Designing a minibinder for a Streptomyces rhodanese domain-containing protein

A tryptophan on a β-strand marks the binding site of this target, a rhodanese domain-containing protein from Streptomyces. Nearby lie several loops and a helix bearing both hydrophobic and charged side chains.

The target sequence, possibly one domain of the protein: MPALPRPAGTVAGCVTWYAPTDLPALAEDHPEGAYDAHDPAGFEALLLGGAPAERPDAARDASPVTHAGPQAPPFLILHGTDDVLIPARQSVRLAEALRAAGHEPGLRLLDGGDHLWVGLTDADVEDCFTRTVDFARRRTGGG

The starting design, a 93-residue minibinder: RRRLRLPRSADEDDDDDGDAFFTVPDLDLDDDDDDLEFEFDGRLSLTIFIYPDRFVVAVFVGGHPVILGDADFSDDNLDDLADAFRAINNALR

The predicted pose of the binder on its target:
């Protein structure tokens, strides 16, 4: 998730599904040669208005890990382990940043899941929905 | 090919009425409907922002954040959210 729509101080919780969280680290997180941070036509470049390597400040500012400070809300982070489009290491980095800031985020890595939950069983996909809804209920006035 | 056209950007305006989970994904995900025009490689991700009294759903499509909606918390609105995501996920897989 490159950008948040609201300041983190008013958010009671956040759930992410297979999100990019650390754009400067995308090349490192992909297998060698599988991601080109200098590609001005790549999808992250579309977000940033230029290749991520050419816009390091913008890439950092669009990265959720940059905003994982002491005031971050509770997080639930879901990612498939076999995601070749957005490596699961991205979600691990967000969880690590939140832990370093003193939080205990929920991190669930789903074995065999590629991007968009491709490769997961129907039961595993339903588990993702159920966990997301349950998390949202726990973060609201209902409980 | 889908005919659903997503809103251009939440940054474009704030005229979303904010009190209802919009129903556009259910109407636009009919299997006879090809309004879902995705000219991107499927680099979607989902984020839900939970406020004390409401939630906001964002999907990133082709690197652009699209606010699907925000609504007061209720069991019906949360069930509609889950159903909308099931429909979107099934259409894209």

Every structure here is modelled, and every effect on binding comes from a computed score rather than an experiment.

At the start, the binder's first strand pairs with the target strand running from A12 to that tryptophan, W17. The binder's helix lies against target F129 and forms salt bridges with target E126 and R137. All mutations are in the binder.

1. What happens with A82R/F85L, both in the helix? Result: The variant scores far above the starting design and is carried forward. Where alanine only grazed target V133, R82 lies along target F129, T130 and V133, forming a salt bridge with E126 and hydrogen bonds to T130 and the E126 backbone. Binder L85 keeps the contact with target F129 and adds W17 and T132. Charge pairing and a better hydrophobic fit may both contribute.

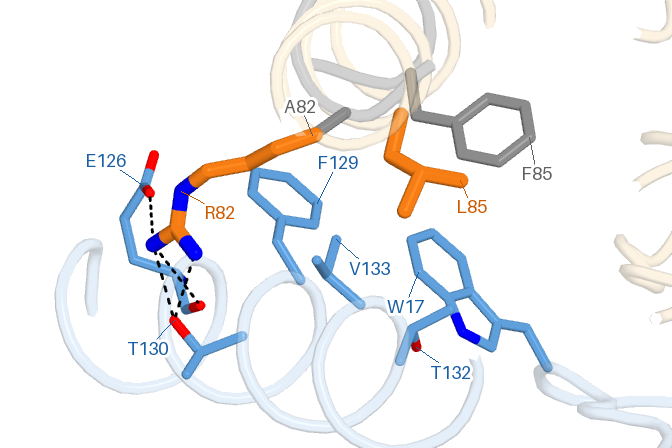
A82R and F85L, with old side chains gray, new ones orange, and target residues including W17, E126 and F129 blue. These views use one predicted model apiece and draw its polar contacts as dashes; the text counts only contacts that most of the models share.

2. How does R8Q/L46D/R86E/L92F fare? Result: It scores far below the best design so far, and no reliable pose emerges. Aspartate puts a charge where leucine rested on target W17, and glutamate replaces an arginine paired with the acidic target E126. Either could be costly, though neither is tested alone.

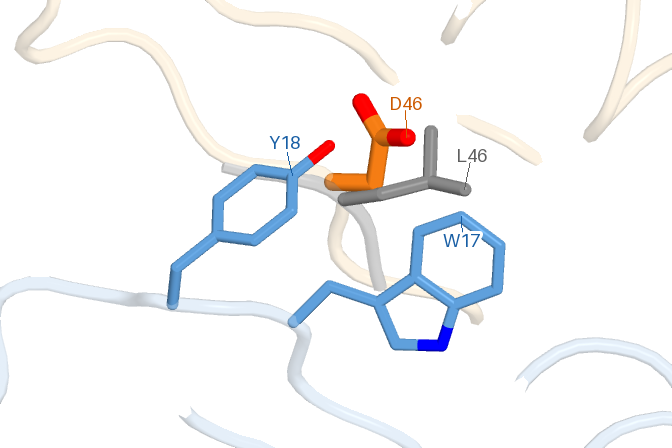
L46D beside target W17 and Y18.

3. Does the loop mutation L4D matter? Result: The score is about the same. Neither side chain holds a steady contact with the target, which probably explains the tolerance.

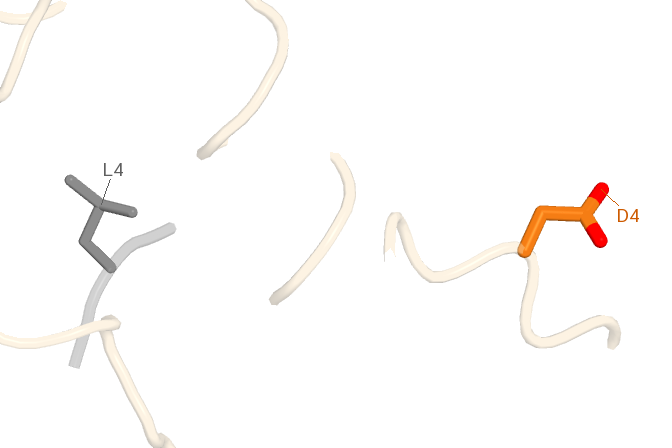
L4D, with the old binder laid onto the new pose and no target residue close enough to draw.

4. What about R43Y/L44N/L85S/N89L? Result: This variant lands far below the best design so far and cannot be placed with confidence. Binder L44 had touched target L116, and binder L85 had met target W17, F129 and T132. Making both leucines polar plausibly removes needed hydrophobic contact, although the other mutations may contribute.

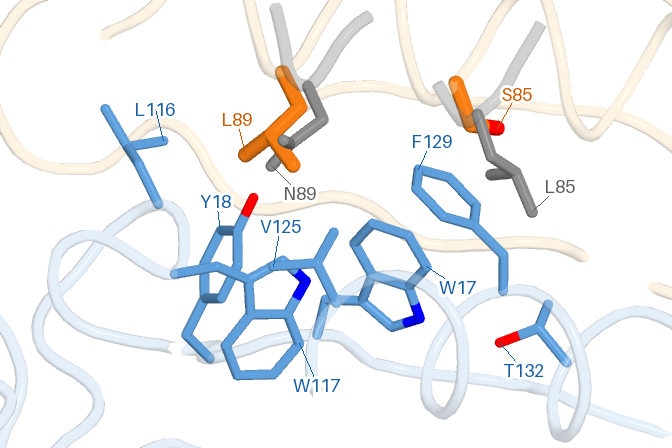
L85S and N89L near target W17, L116, F129 and T132.

5. Where does S9L/R86W land? Result: Below the best design so far. Tryptophan rests on target V125 and F129 but gives up the salt bridge to E126, while binder R82 loses target T130. Position 9 stays out of contact, so the lost polar interactions are the likelier cause.

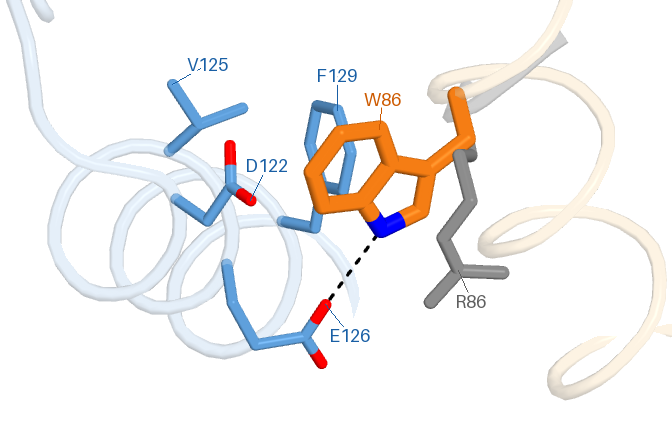
R86W with target V125, E126 and F129.

6. What does D19K/F40V/N89D/R93K do? Result: It scores roughly level with the best design so far. Positions 19 and 40 contribute little contact either way, D89 still meets target F129, and position 93 trades target V118 for W117.

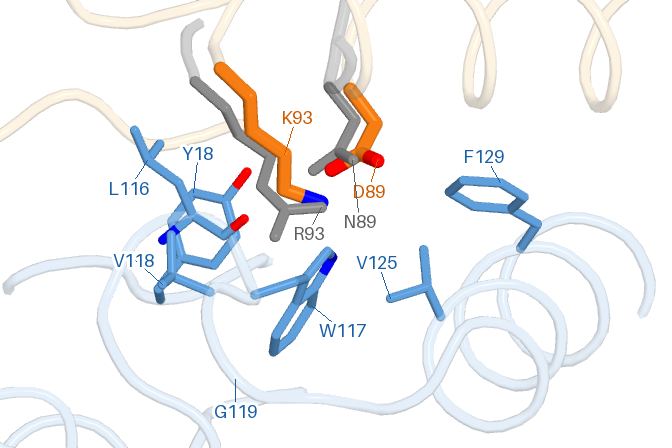
N89D and R93K near target W117, V118 and F129.

7. How does L46F/R82T, in strand and helix, compare? Result: The pair scores below the best design so far. F46 keeps the backbone bond to target W17 and adds contact with Y18, but the short T82 loses the bonds to target E126 and T130. That loss is a plausible cause, though the bulkier ring may also cost something.

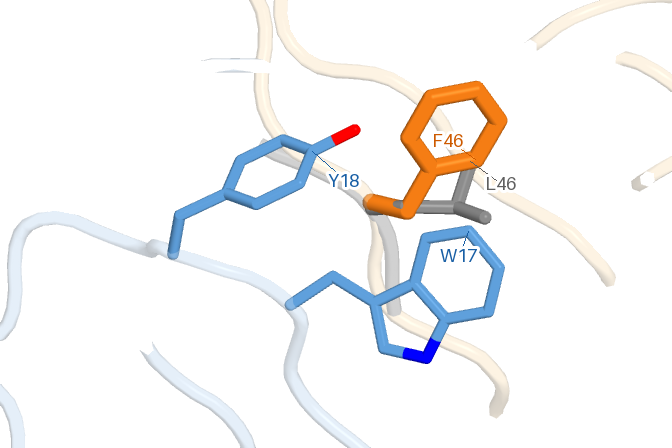
L46F beside target W17 and Y18.

8. What follows from P7Q/F22R/R43H/L78Y? Result: The score hardly moves. Y78 adds a hydrogen bond to target T140, H43 retains target F43 and L85, and position 22 lets go of target A72 and P73. Gains and losses may cancel.

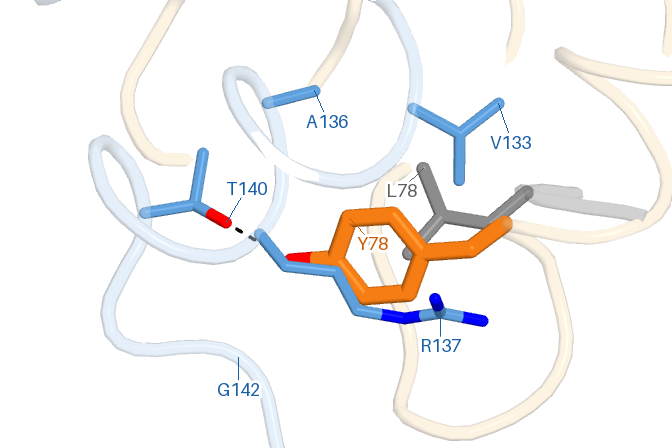
L78Y with target R137, T140 and G142.

9. And D11T/F21Y, both in loop regions? Result: The variant scores about even with the best design so far. Tyrosine loses the contacts that phenylalanine made with target P64, H67 and F75, suggesting that they contribute little.

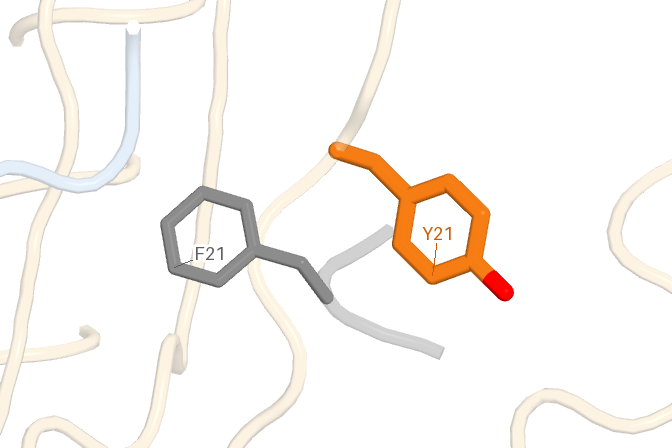
F21Y, with the old binder laid onto the new pose and no target residue near enough to show.

10. What does I50F do in the first strand? Result: It scores above the best design so far and is kept. Phenylalanine preserves the backbone bonds to target A12 and G13 and the contacts with F135, A136 and R139, while also reaching target C14 and V15. The larger ring appears to fill the space between the target's strand and helix more fully.

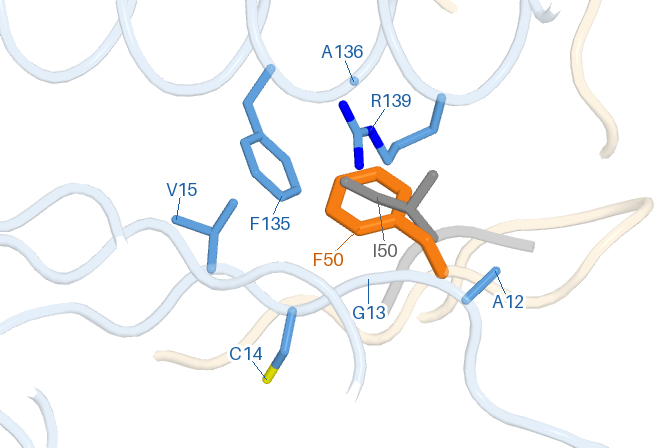
I50F among target G13, C14, V15, F135 and A136.

11. How does R5L/R43L/F73T/L92A turn out? Result: It scores above the best design so far, and all four mutations are carried forward. Position 43 leaves target F43 and L85 for L116 and a backbone hydrogen bond to H115. Binder L44 moves in turn from target L116 onto P20, F43 and I86. Positions 73 and 92 keep their partners, and position 5 has none. Seating two leucines on hydrophobic surface may explain the gain, but this variant isolates no single mutation.

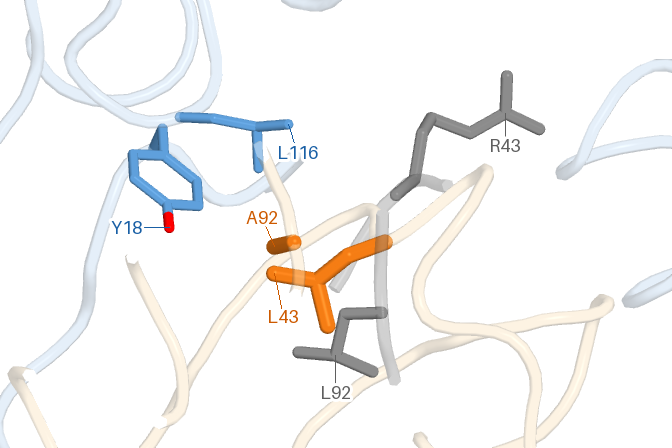
R43L and L92A near target Y18 and L116, with the old binder laid onto the new pose.

12. What if that loop position shrinks, with L43A? Result: The variant falls far below the best design so far. Alanine sits against target F43 and L85, and binder L44 returns to target L116, abandoning P20, F43 and I86. Leucine at 43 therefore seems to hold its neighbour in place as well as making its own contact.

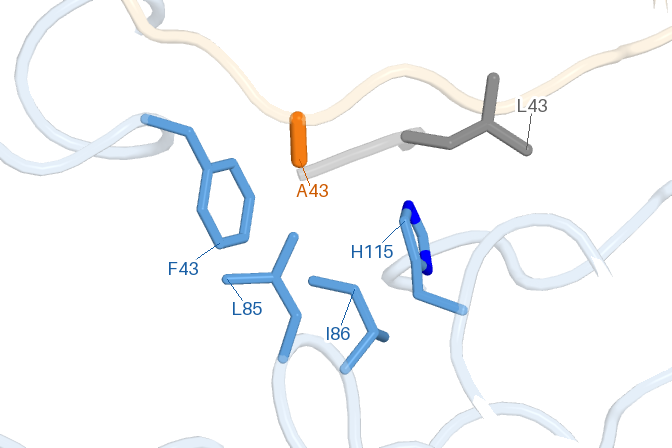
L43A near target F43, L85, I86 and H115, with the old binder laid onto the new pose.

13. What comes of L46I/A92L? Result: A score far below the best design so far. I46 still pairs with target W17 and also touches Y18, L92 still meets target L116, and binder R93 loses target V118. These modest changes do not explain so large a drop.

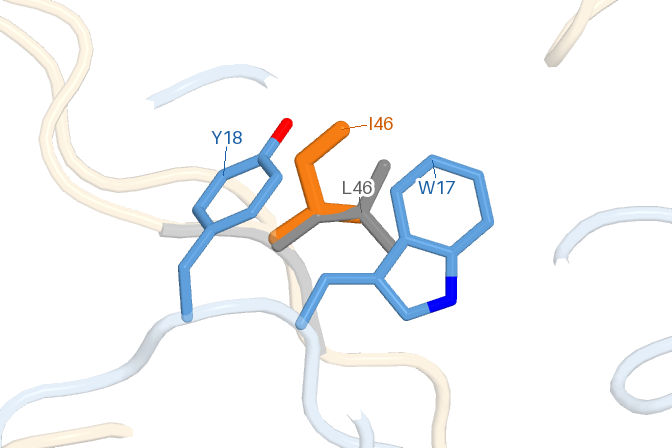
L46I beside target W17 and Y18.

14. How does the first strand respond to L44P? Result: This variant scores far below the best design so far. Proline keeps the backbone bond to target H115 but lies on L116 in place of the patch formed by target P20, F43 and I86. Binder F60 also loses target L47. Proline's short, rigid ring probably cannot cover the patch as leucine does.

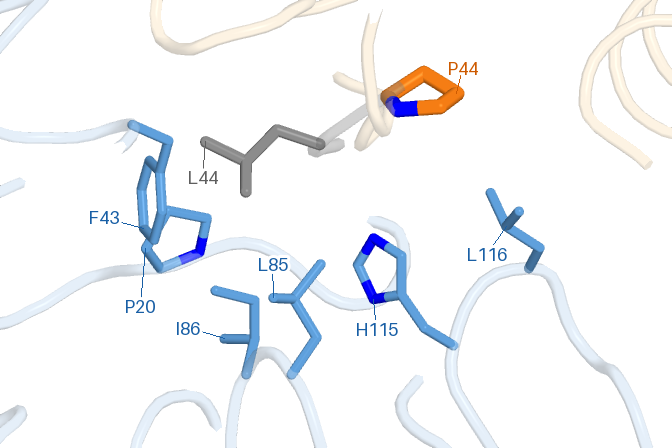
L44P with target P20, F43, I86, H115 and L116.

15. What does L46I do alone? Result: It scores below the best design so far. Both the backbone bond and the packing with target W17 persist, while binder N89 swaps target F129 for a hydrogen bond to Y18. The contacts offer no clear cause, though isoleucine's branching may fit less well. The steeper fall of variant 13 suggests that A92L added a cost there.

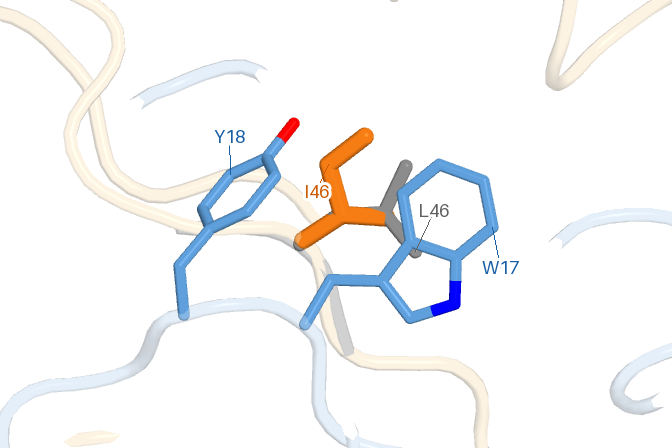
L46I with target W17 and Y18.

16. Does F60L, in the second strand, change anything? Result: The score stays about level. Leucine loses target L47 and only brushes P20, so the aromatic contact here seems dispensable.

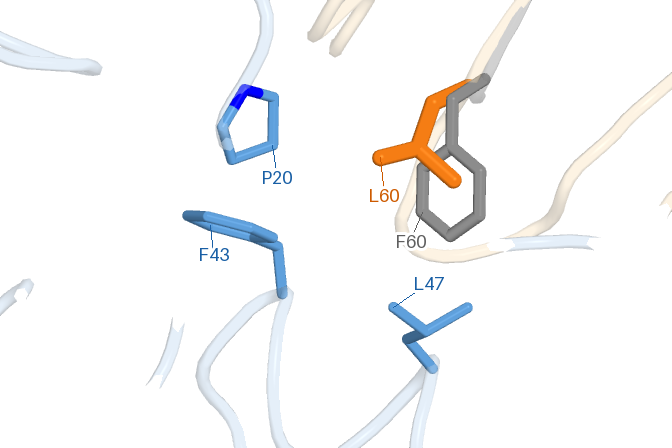
F60L near target P20, F43 and L47.

17. Where does D19I/L44N/Y51E/P52S stand? Result: Far below the best design so far. N44 retains target F43 and H115 but loses P20 and I86, and E51 gives up tyrosine's packing against target T10 and V11. Both substitutions remove nonpolar surface, a likely cause, although their shares cannot be separated.

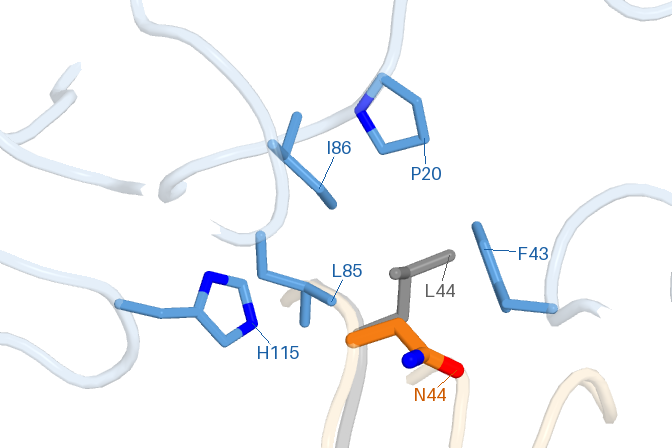
L44N among target P20, F43, I86 and H115.

18. What happens when L43A/L46I are combined? Result: Together they score far below the best design so far. As with L43A alone, position 43 loses target H115 and L116, and binder L44 slips off its patch. I46 keeps its pairing with target W17 but provides no rescue.

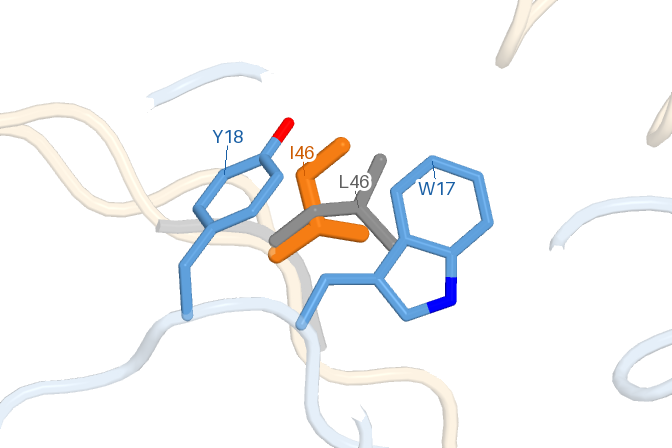
L46I next to target W17 and Y18.

19. How does Y51V/R82S perform? Result: It scores far below the best design so far. Valine keeps target V11 but loses T10, while serine forfeits the salt bridge to target E126 and the hydrogen bond to T130. As in variant 7, a short residue at 82 may lack the necessary reach, but a second mutation again clouds the cause.

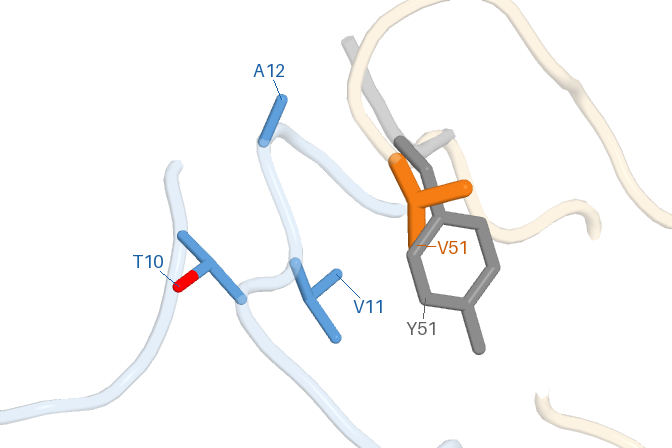
Y51V with target T10, V11 and A12.

The best design overall is variant 11, which carries R5L/R43L/I50F/F73T/A82R/F85L/L92A. It scores far above the start, and its interface is predicted with confidence.

Its sequence: RRRLLLPRSADEDDDDDGDAFFTVPDLDLDDDDDDLEFEFDGLLSLTIFFYPDRFVVAVFVGGHPVILGDADTSDDNLDDLRDALRAINNAAR

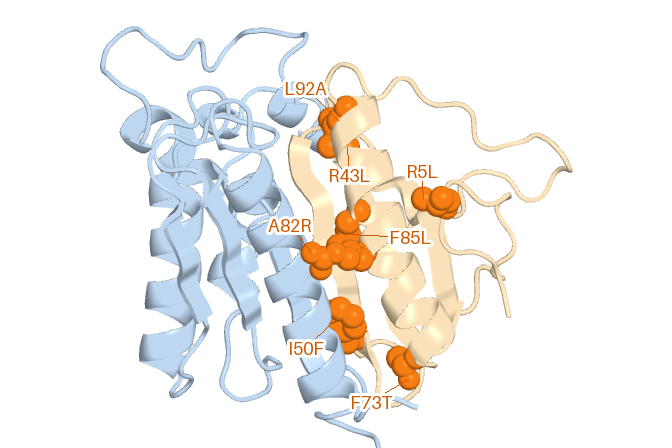
The final complex, with the target pale blue, the binder pale orange and side chains that differ from the start as orange spheres.

Against this target, the predictions favor a binder strand whose positions 46, 48 and 50 pair with the backbone of target W17, V15, G13 and A12. They prefer leucine to isoleucine at 46, and phenylalanine to isoleucine at 50. Just before that stretch, they favor two leucines, with 43 on target L116 and 44 on target P20, F43 and I86. Alanine at 43 and proline at 44 each carry a large predicted cost.

On the binder's helix, the evidence comes from combined mutations. It favors arginines at 82 and 86 facing target E126, leucine at 85 against target W17 and F129, and probably a small residue at 92. Binder D75 and D79 pair with target R137 but are never varied. The same kind of evidence argues against polar residues at binder positions 44, 46 and 85, and against shortening binder R82 or replacing Y51. Binder positions 4, 21 and 60 appear to leave more freedom.